Scientist: A tryptophan sits in a loop of this site on a bacterial glutaredoxin, among hydrophobic and charged residues.

The target is: MQRDLEKVLQSIDEDVKKHPVILYMKGTKLMPVCGFSSQVIAVLNSLGIDFETRNILDDEDLRAAIKVYSDWPTLPQLYVNAEFVGGCDIVIELFESGELEQIISKQSV

The starting minibinder is: MNVHELPPEELARVAARVVPELVHELRDEGKEGEEFLRALVEDFLRMVRRRRPIMERMIREYAAQQ

Predicted starting complex, target first:
């Protein structure tokens, strides 16, 4: 079903505001389909972070809209407290520096 | 015109992290040949331009909460 882009963008905005940590990804938390999505999941799991996921493979309107919403051309995409943190590359870099845990732990309180 | 430009060696390190993700996504979109290359360059430049402001904002907001 093809939905109006503006309505899908509003739904994304509501989701990122509702869930402290949300990951838009290829696949599901238990069954990630792509290695980039699975790397971000592994990072979040290693930090003991509770997070919500959305599988963009089930929703082409969402897949297109999330790239407009963030102005970022790839998946996965991580959001923390309604702010776009990055895709796989930024998340891994922040994890390796130790900054990701601090960003998520402080904001989740 | 106000695009932040990285030194070539830093661009190479960023490319090594992001190009595989872009290739995967662009192939999912069915792009090939010259269309693929044009989209790859455009998307890569967008990601490079956006990486530093995103990371600086995260660090700044986090430090300000001290």
């Amino acid at each position: 079903m093809q939905r109006d882009l503006e309505k899908v963008l509003q739904s994304i905005d509501e989701d990122v505001k509702k869930h402290p940590v949300i990951l838009y990804m290829k696949g599901t938390k238990l069954m990630p389909v792509c290695g980039f999505s699975s790397q971000v999941i592994a990072v979040l799991n290693s930090l003991g972070i509770d997070f919500e996921t959305r599988n963009i493979l089930d929703d082409e309107d969402l897949r297109a809209a999330i790239k407009v919403y963030s102005d970022w051309p790839t998946l996965p995409q991580l959001y923390v407290n309604a702010e776009f943190v990055g895709g796989c590359d930024i998340v891994i870099e922040l994890f390796e520096s130790g900054e990701l845990e601090q960003i998520i732990s402080k904001q989740s309180v | 015109m106000n695009v932040h430009e990285l030194p070539p060696e830093e661009l190479a390190r960023v490319a090594a992290r992001v190009v595989p993700e872009l290739v995967h996504e662009l192939r999912d979109e069915g792009k090939e040949g010259e269309e693929f290359l044009r989209a790859l360059v455009e998307d890569f430049l967008r990601m490079v331009r956006r990486r530093r402001p995103i990371m600086e904002r995260m660090i700044r907001e986090y430090a300000a909460q001290q």

Colleague: All structures and binding effects here come from computation, not experiment. Mutations are in the binder, and the partners they touch are the target's.

Scientist: The first step is P20F, E21M and M58R. P20 touches F36, E21 meets F36, T74 and C88, and M58 lies against E83, V85 and I103. What happens?

Colleague: Predicted affinity is far lower, with no reliable placement. Losing E21's hydrogen bond to the C88 backbone or putting charge beside V85 could contribute.

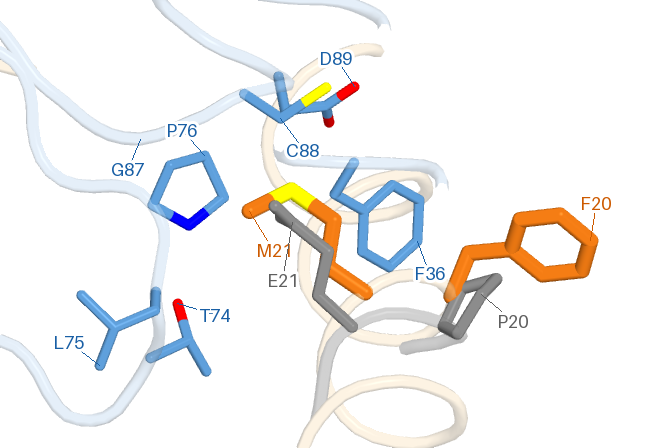
E21M and P20F near target F36, T74 and C88, with old side chains gray, new ones orange and target residues blue. The close-ups each come from a single predicted structure, whose polar contacts are dashed; the text goes by what most predictions agree on, which may be fewer bonds.

Scientist: What about D28Q with M58I? D28 forms salt bridges with K26 and R63, while M58 covers V85 and I103.

Colleague: Predicted affinity is about level, so the start remains the current lead. Q28 hydrogen-bonds to R63 and I58 touches L94 and I103, perhaps preserving enough of each role.

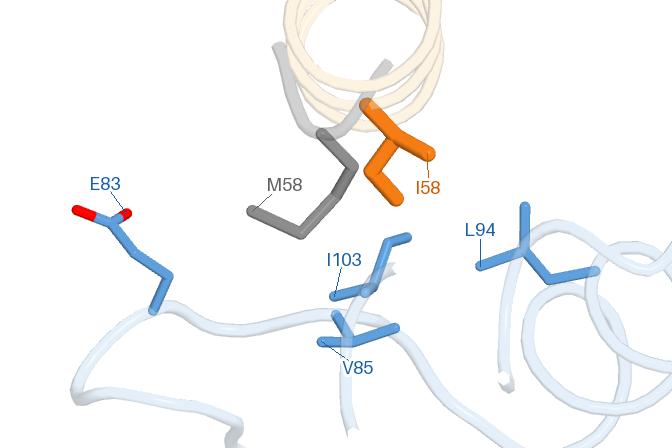
M58I beside target E83, V85, L94 and I103.

Scientist: And R50N, R57H and Q66W? R50 contacts S70, D71 and W72, R57 pairs with E83 and bonds to F84's backbone, and Q66 grazes K106.

Colleague: The predicted effect is neutral. N50 hydrogen-bonds to D71 and H57 to E83, which may compensate for the arginines. W66 finds no lasting partner.

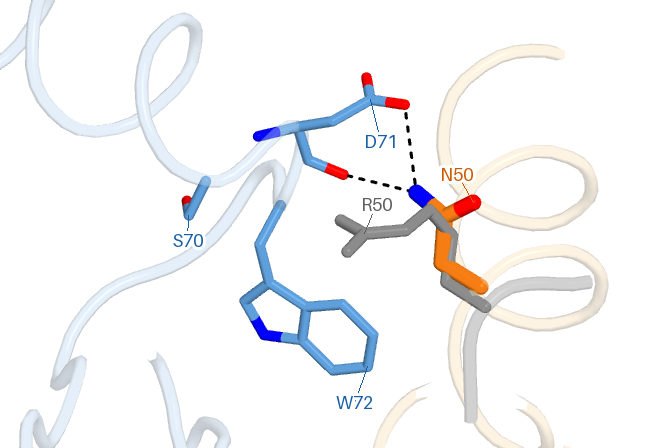
R50N beside target S70, D71 and W72.

Scientist: Take P20A, M47A and Y62R. P20 touches F36, M47 rests on W72 and P73, and Y62 meets Q102, I103 and K106.

Colleague: That is a much poorer predicted binder. Its position is uncertain, so contacts cannot tell us which mutation is responsible.

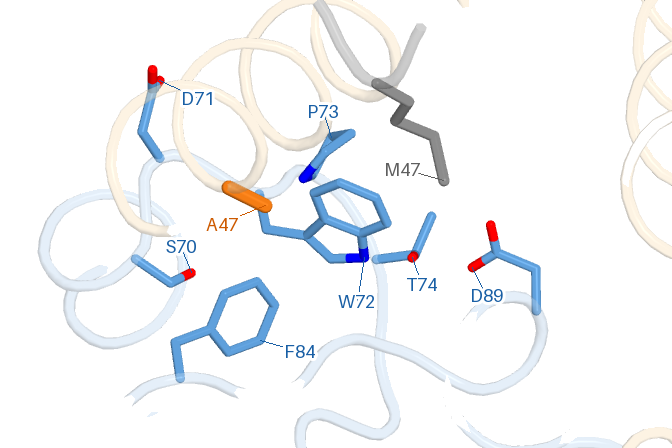
M47A, overlaid on the earlier pose, near target W72 and P73.

Scientist: How about E29M and R46M, where E29 pairs with K67 and R46 with D71?

Colleague: The predicted effect is strongly negative, without a dependable pose. Methionine can replace neither salt bridge, and one or both may help orient the binder.

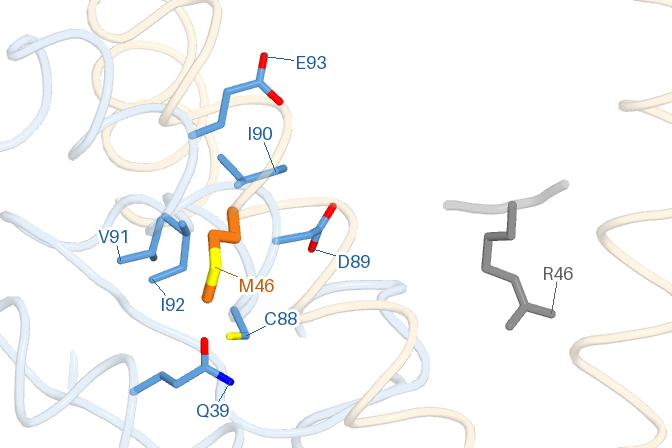
R46M, overlaid on the earlier pose, with target D89, I90 and E93.

Scientist: What do E25Q and R57L do? E25 bridges to K26, R63 and K67, and R57 holds E83 and F84.

Colleague: Predicted affinity is lower. Q25 hydrogen-bonds to K26 and still touches T74, while L57 only brushes E83. A neutral amide probably suits that basic cluster less, though the mutations aren't separated.

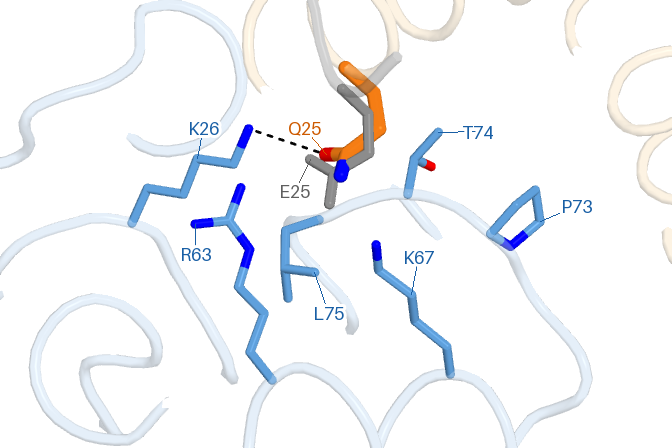
E25Q among target K26, R63, K67 and T74.

Scientist: Suppose we combine P20A, at the F36 contact, with E29R, at the K67 salt bridge?

Colleague: Predicted affinity is much lower, and the placement is unresolved. Arginine could repel K67, but P20A may also matter.

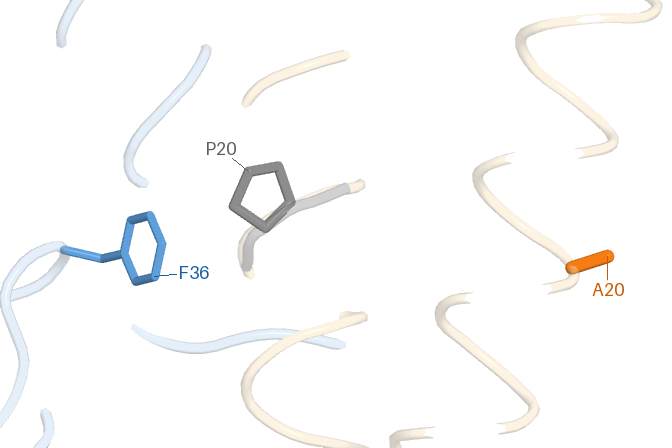
P20A, overlaid on the earlier pose, with target F36.

Scientist: And E21W with R57Y? E21 sits among F36, T74 and C88, and R57 pairs with E83.

Colleague: It is a poorer predicted binder, with no trustworthy pose. Bulky rings may fit badly where the old side chains make polar bonds.

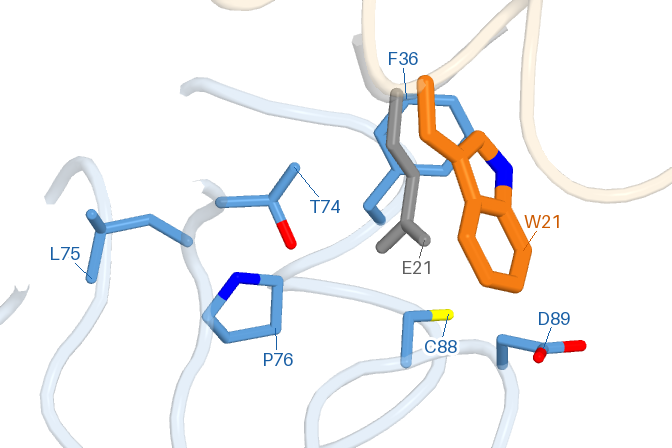
E21W near target F36, T74 and C88.

Scientist: Consider E29W, R46I and R57E. The old residues form salt bridges with K67, D71 and E83, respectively.

Colleague: The predicted effect is sharply negative, and no pose is convincing. Removing those charge pairs, and possibly facing E83 with another acid, is a plausible cause. The start still leads.

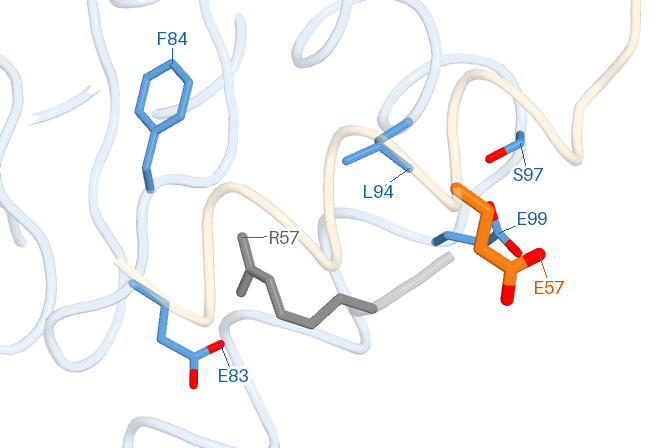
R57E, overlaid on the earlier pose, near target E83 and F84.

Scientist: What of M47A with I59L? M47 lies on W72 and P73, and I59 on E99.

Colleague: Predicted affinity is higher, and this becomes the current lead. A47 keeps W72, L59 hardly reaches E99, and binder M58 gains L94. Contacts don't clearly explain the gain, but M47A is evidently tolerated here, despite its poor showing with P20A and Y62R.

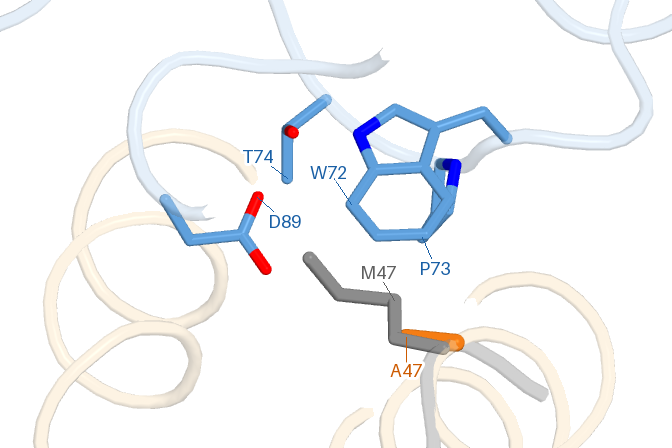
M47A beside target W72 and P73.

Scientist: From there, what about E10R, R51A and Y62L? E10 has no stable partner, R51 touches W72 and I90 and bridges to D89 and E93, and Y62 meets E99, Q102 and I103.

Colleague: This is a better predicted binder, so all three carry forward. R10 pairs with E93 and E99 and hydrogen-bonds to S97. A51 and L62 retain the packing partners, and binder V14 gains I90 and E93. R10 may take over charge pairing while alanine allows a closer fit.

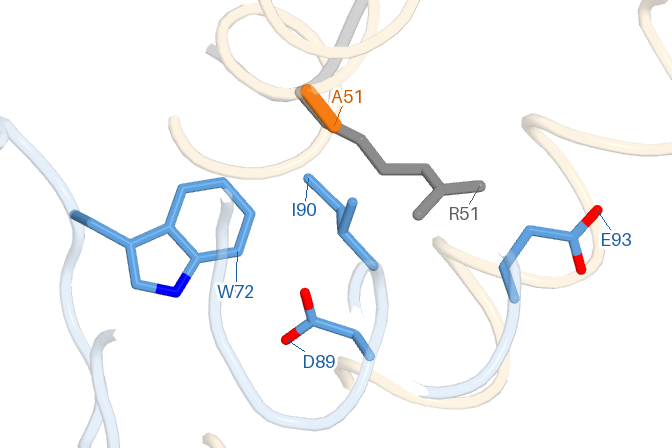
R51A among target W72, D89, I90 and E93.

Scientist: How do L22I and R50I fare? L22 touches P73 and T74, while R50 lies along D71 and W72 and bonds to S70's backbone.

Colleague: Predicted affinity is essentially unchanged, and neither is kept. I22 loses P73 and I50 loses the S70 bond, suggesting those contacts are dispensable while other packing remains.

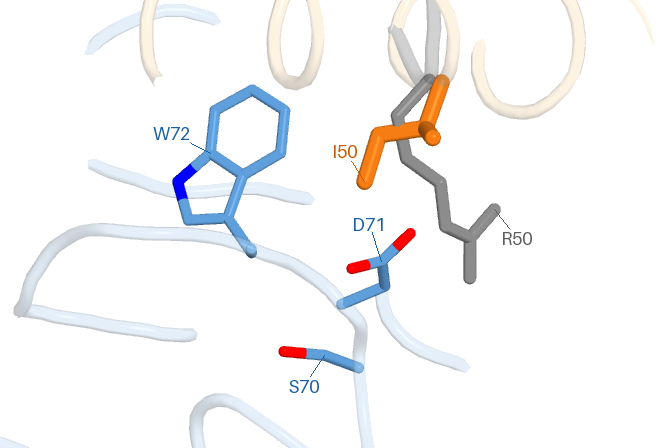
R50I beside target S70, D71 and W72.

Scientist: And P7T, V18I and M58F? P7 makes no regular contact, V18 touches W72 and D89, and M58 meets V85, L94 and I103.

Colleague: The predicted effect is positive, making this the current lead. T7 stays free, I18 keeps the same partners, F58 meets F84, V85 and I103, and binder H4 reaches E99. The larger hydrophobic side chains may fill space better, though none is tested alone.

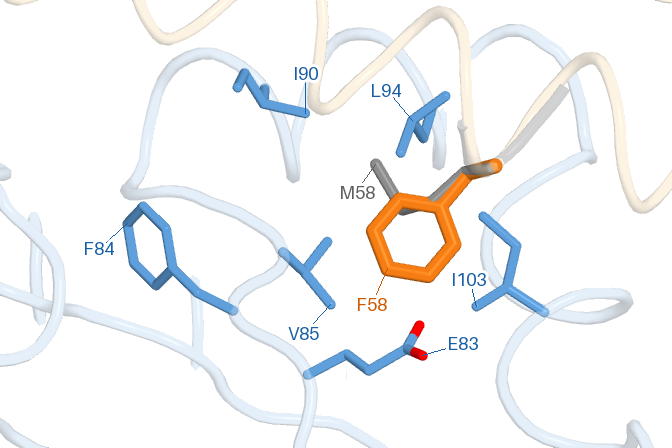
M58F among target F84, V85, L94 and I103.

Scientist: What about A51N with the reversal F58M? A51 sits against W72 and I90, and F58 against F84, V85 and I103.

Colleague: Predicted affinity is far lower. N51 loses I90, M58 loses F84, and binder R10 and V14 shed contacts. Since methionine serves at 58 in earlier leads, I suspect the polar amide at 51, without being able to isolate it.

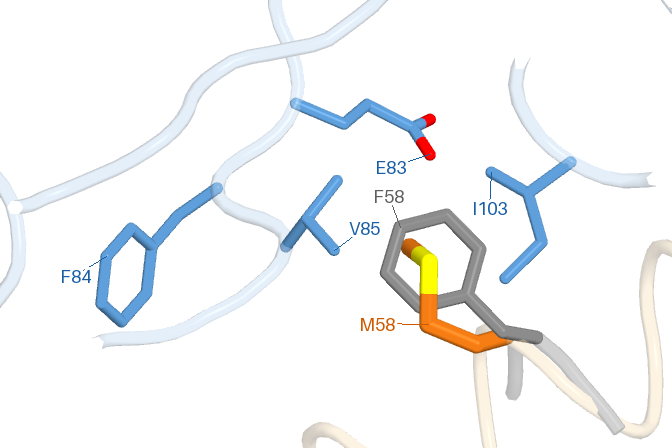
F58M beside target F84, V85 and I103.

Scientist: Take R17Q, R50E and I54V. R17 bridges to E93 and E96, R50 contacts S70, D71 and W72, and I54 touches F84, V85 and I90.

Colleague: That gives a poorer predicted binder. Q17 loses both salt bridges and E50 puts negative charge near D71, while V54 keeps its partners. Charge therefore seems the likelier cause.

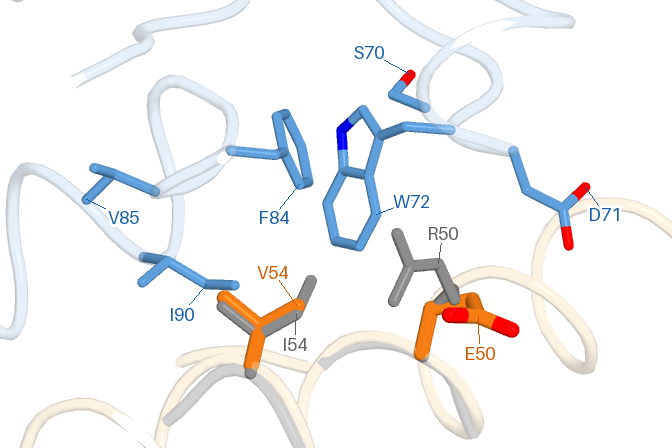
I54V and R50E near target D71, W72, F84, V85 and I90.

Scientist: And E61R with A63R? In the current lead, E61 pairs with K106, and binder A63 has no consistent contact.

Colleague: Predicted affinity is higher, and both are kept. R61 forms a salt bridge with E83, while binder R57 stops packing there. Binder R63 finds no steady partner, so the switch at 61 is the more plausible reason.

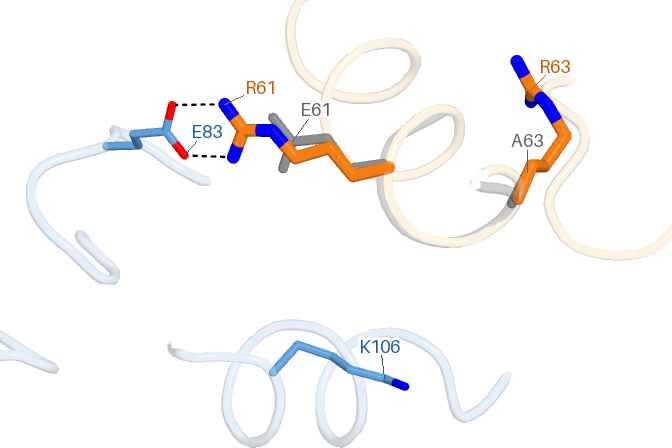
E61R and A63R with target E83 and K106.

Scientist: Which design is best overall?

Colleague: The one from that step, a far better predicted binder than the start. It carries P7T, E10R, V18I, M47A, R51A, M58F, I59L, E61R, Y62L and A63R.

Its sequence is: MNVHELTPERLARVAARIVPELVHELRDEGKEGEEFLRALVEDFLRAVRRARPIMERFLRRLRAQQ

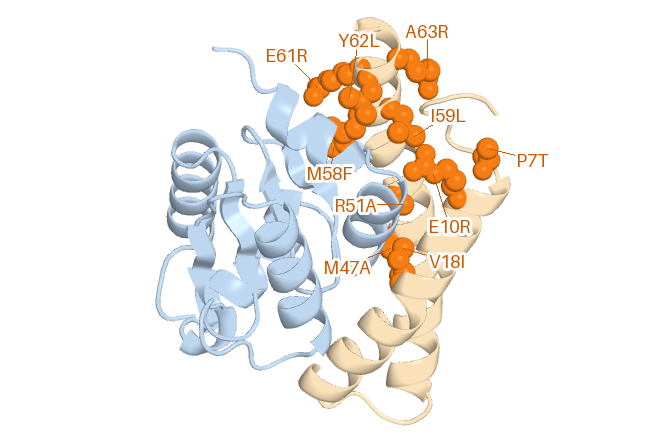
The final complex, with the target pale blue, the binder pale orange and side chains that differ from the start as orange spheres.

Scientist: So what does this target want from a binder?

Colleague: The predictions favor a hydrophobic center with matched charges around it, although every step combines mutations, so individual roles are inferred. Small A47 and A51, together with I18, fit against target W72, while I54, F58 and L62 cover the surface formed by target F84, V85, I90 and I103.

Binder acids at 25, 28 and 29 face target K26, R63 and K67. Binder arginines at 10 and 17 face E93, E96 and E99, and those at 46 and 61 meet D71 and E83. Binder position 50 accepts asparagine or isoleucine.

The predictions disfavor combinations that remove the charges at binder 17, 25, 29 or 46, replace P20 or E21, or introduce an acid at 50, an amide at 51 or arginine at 58.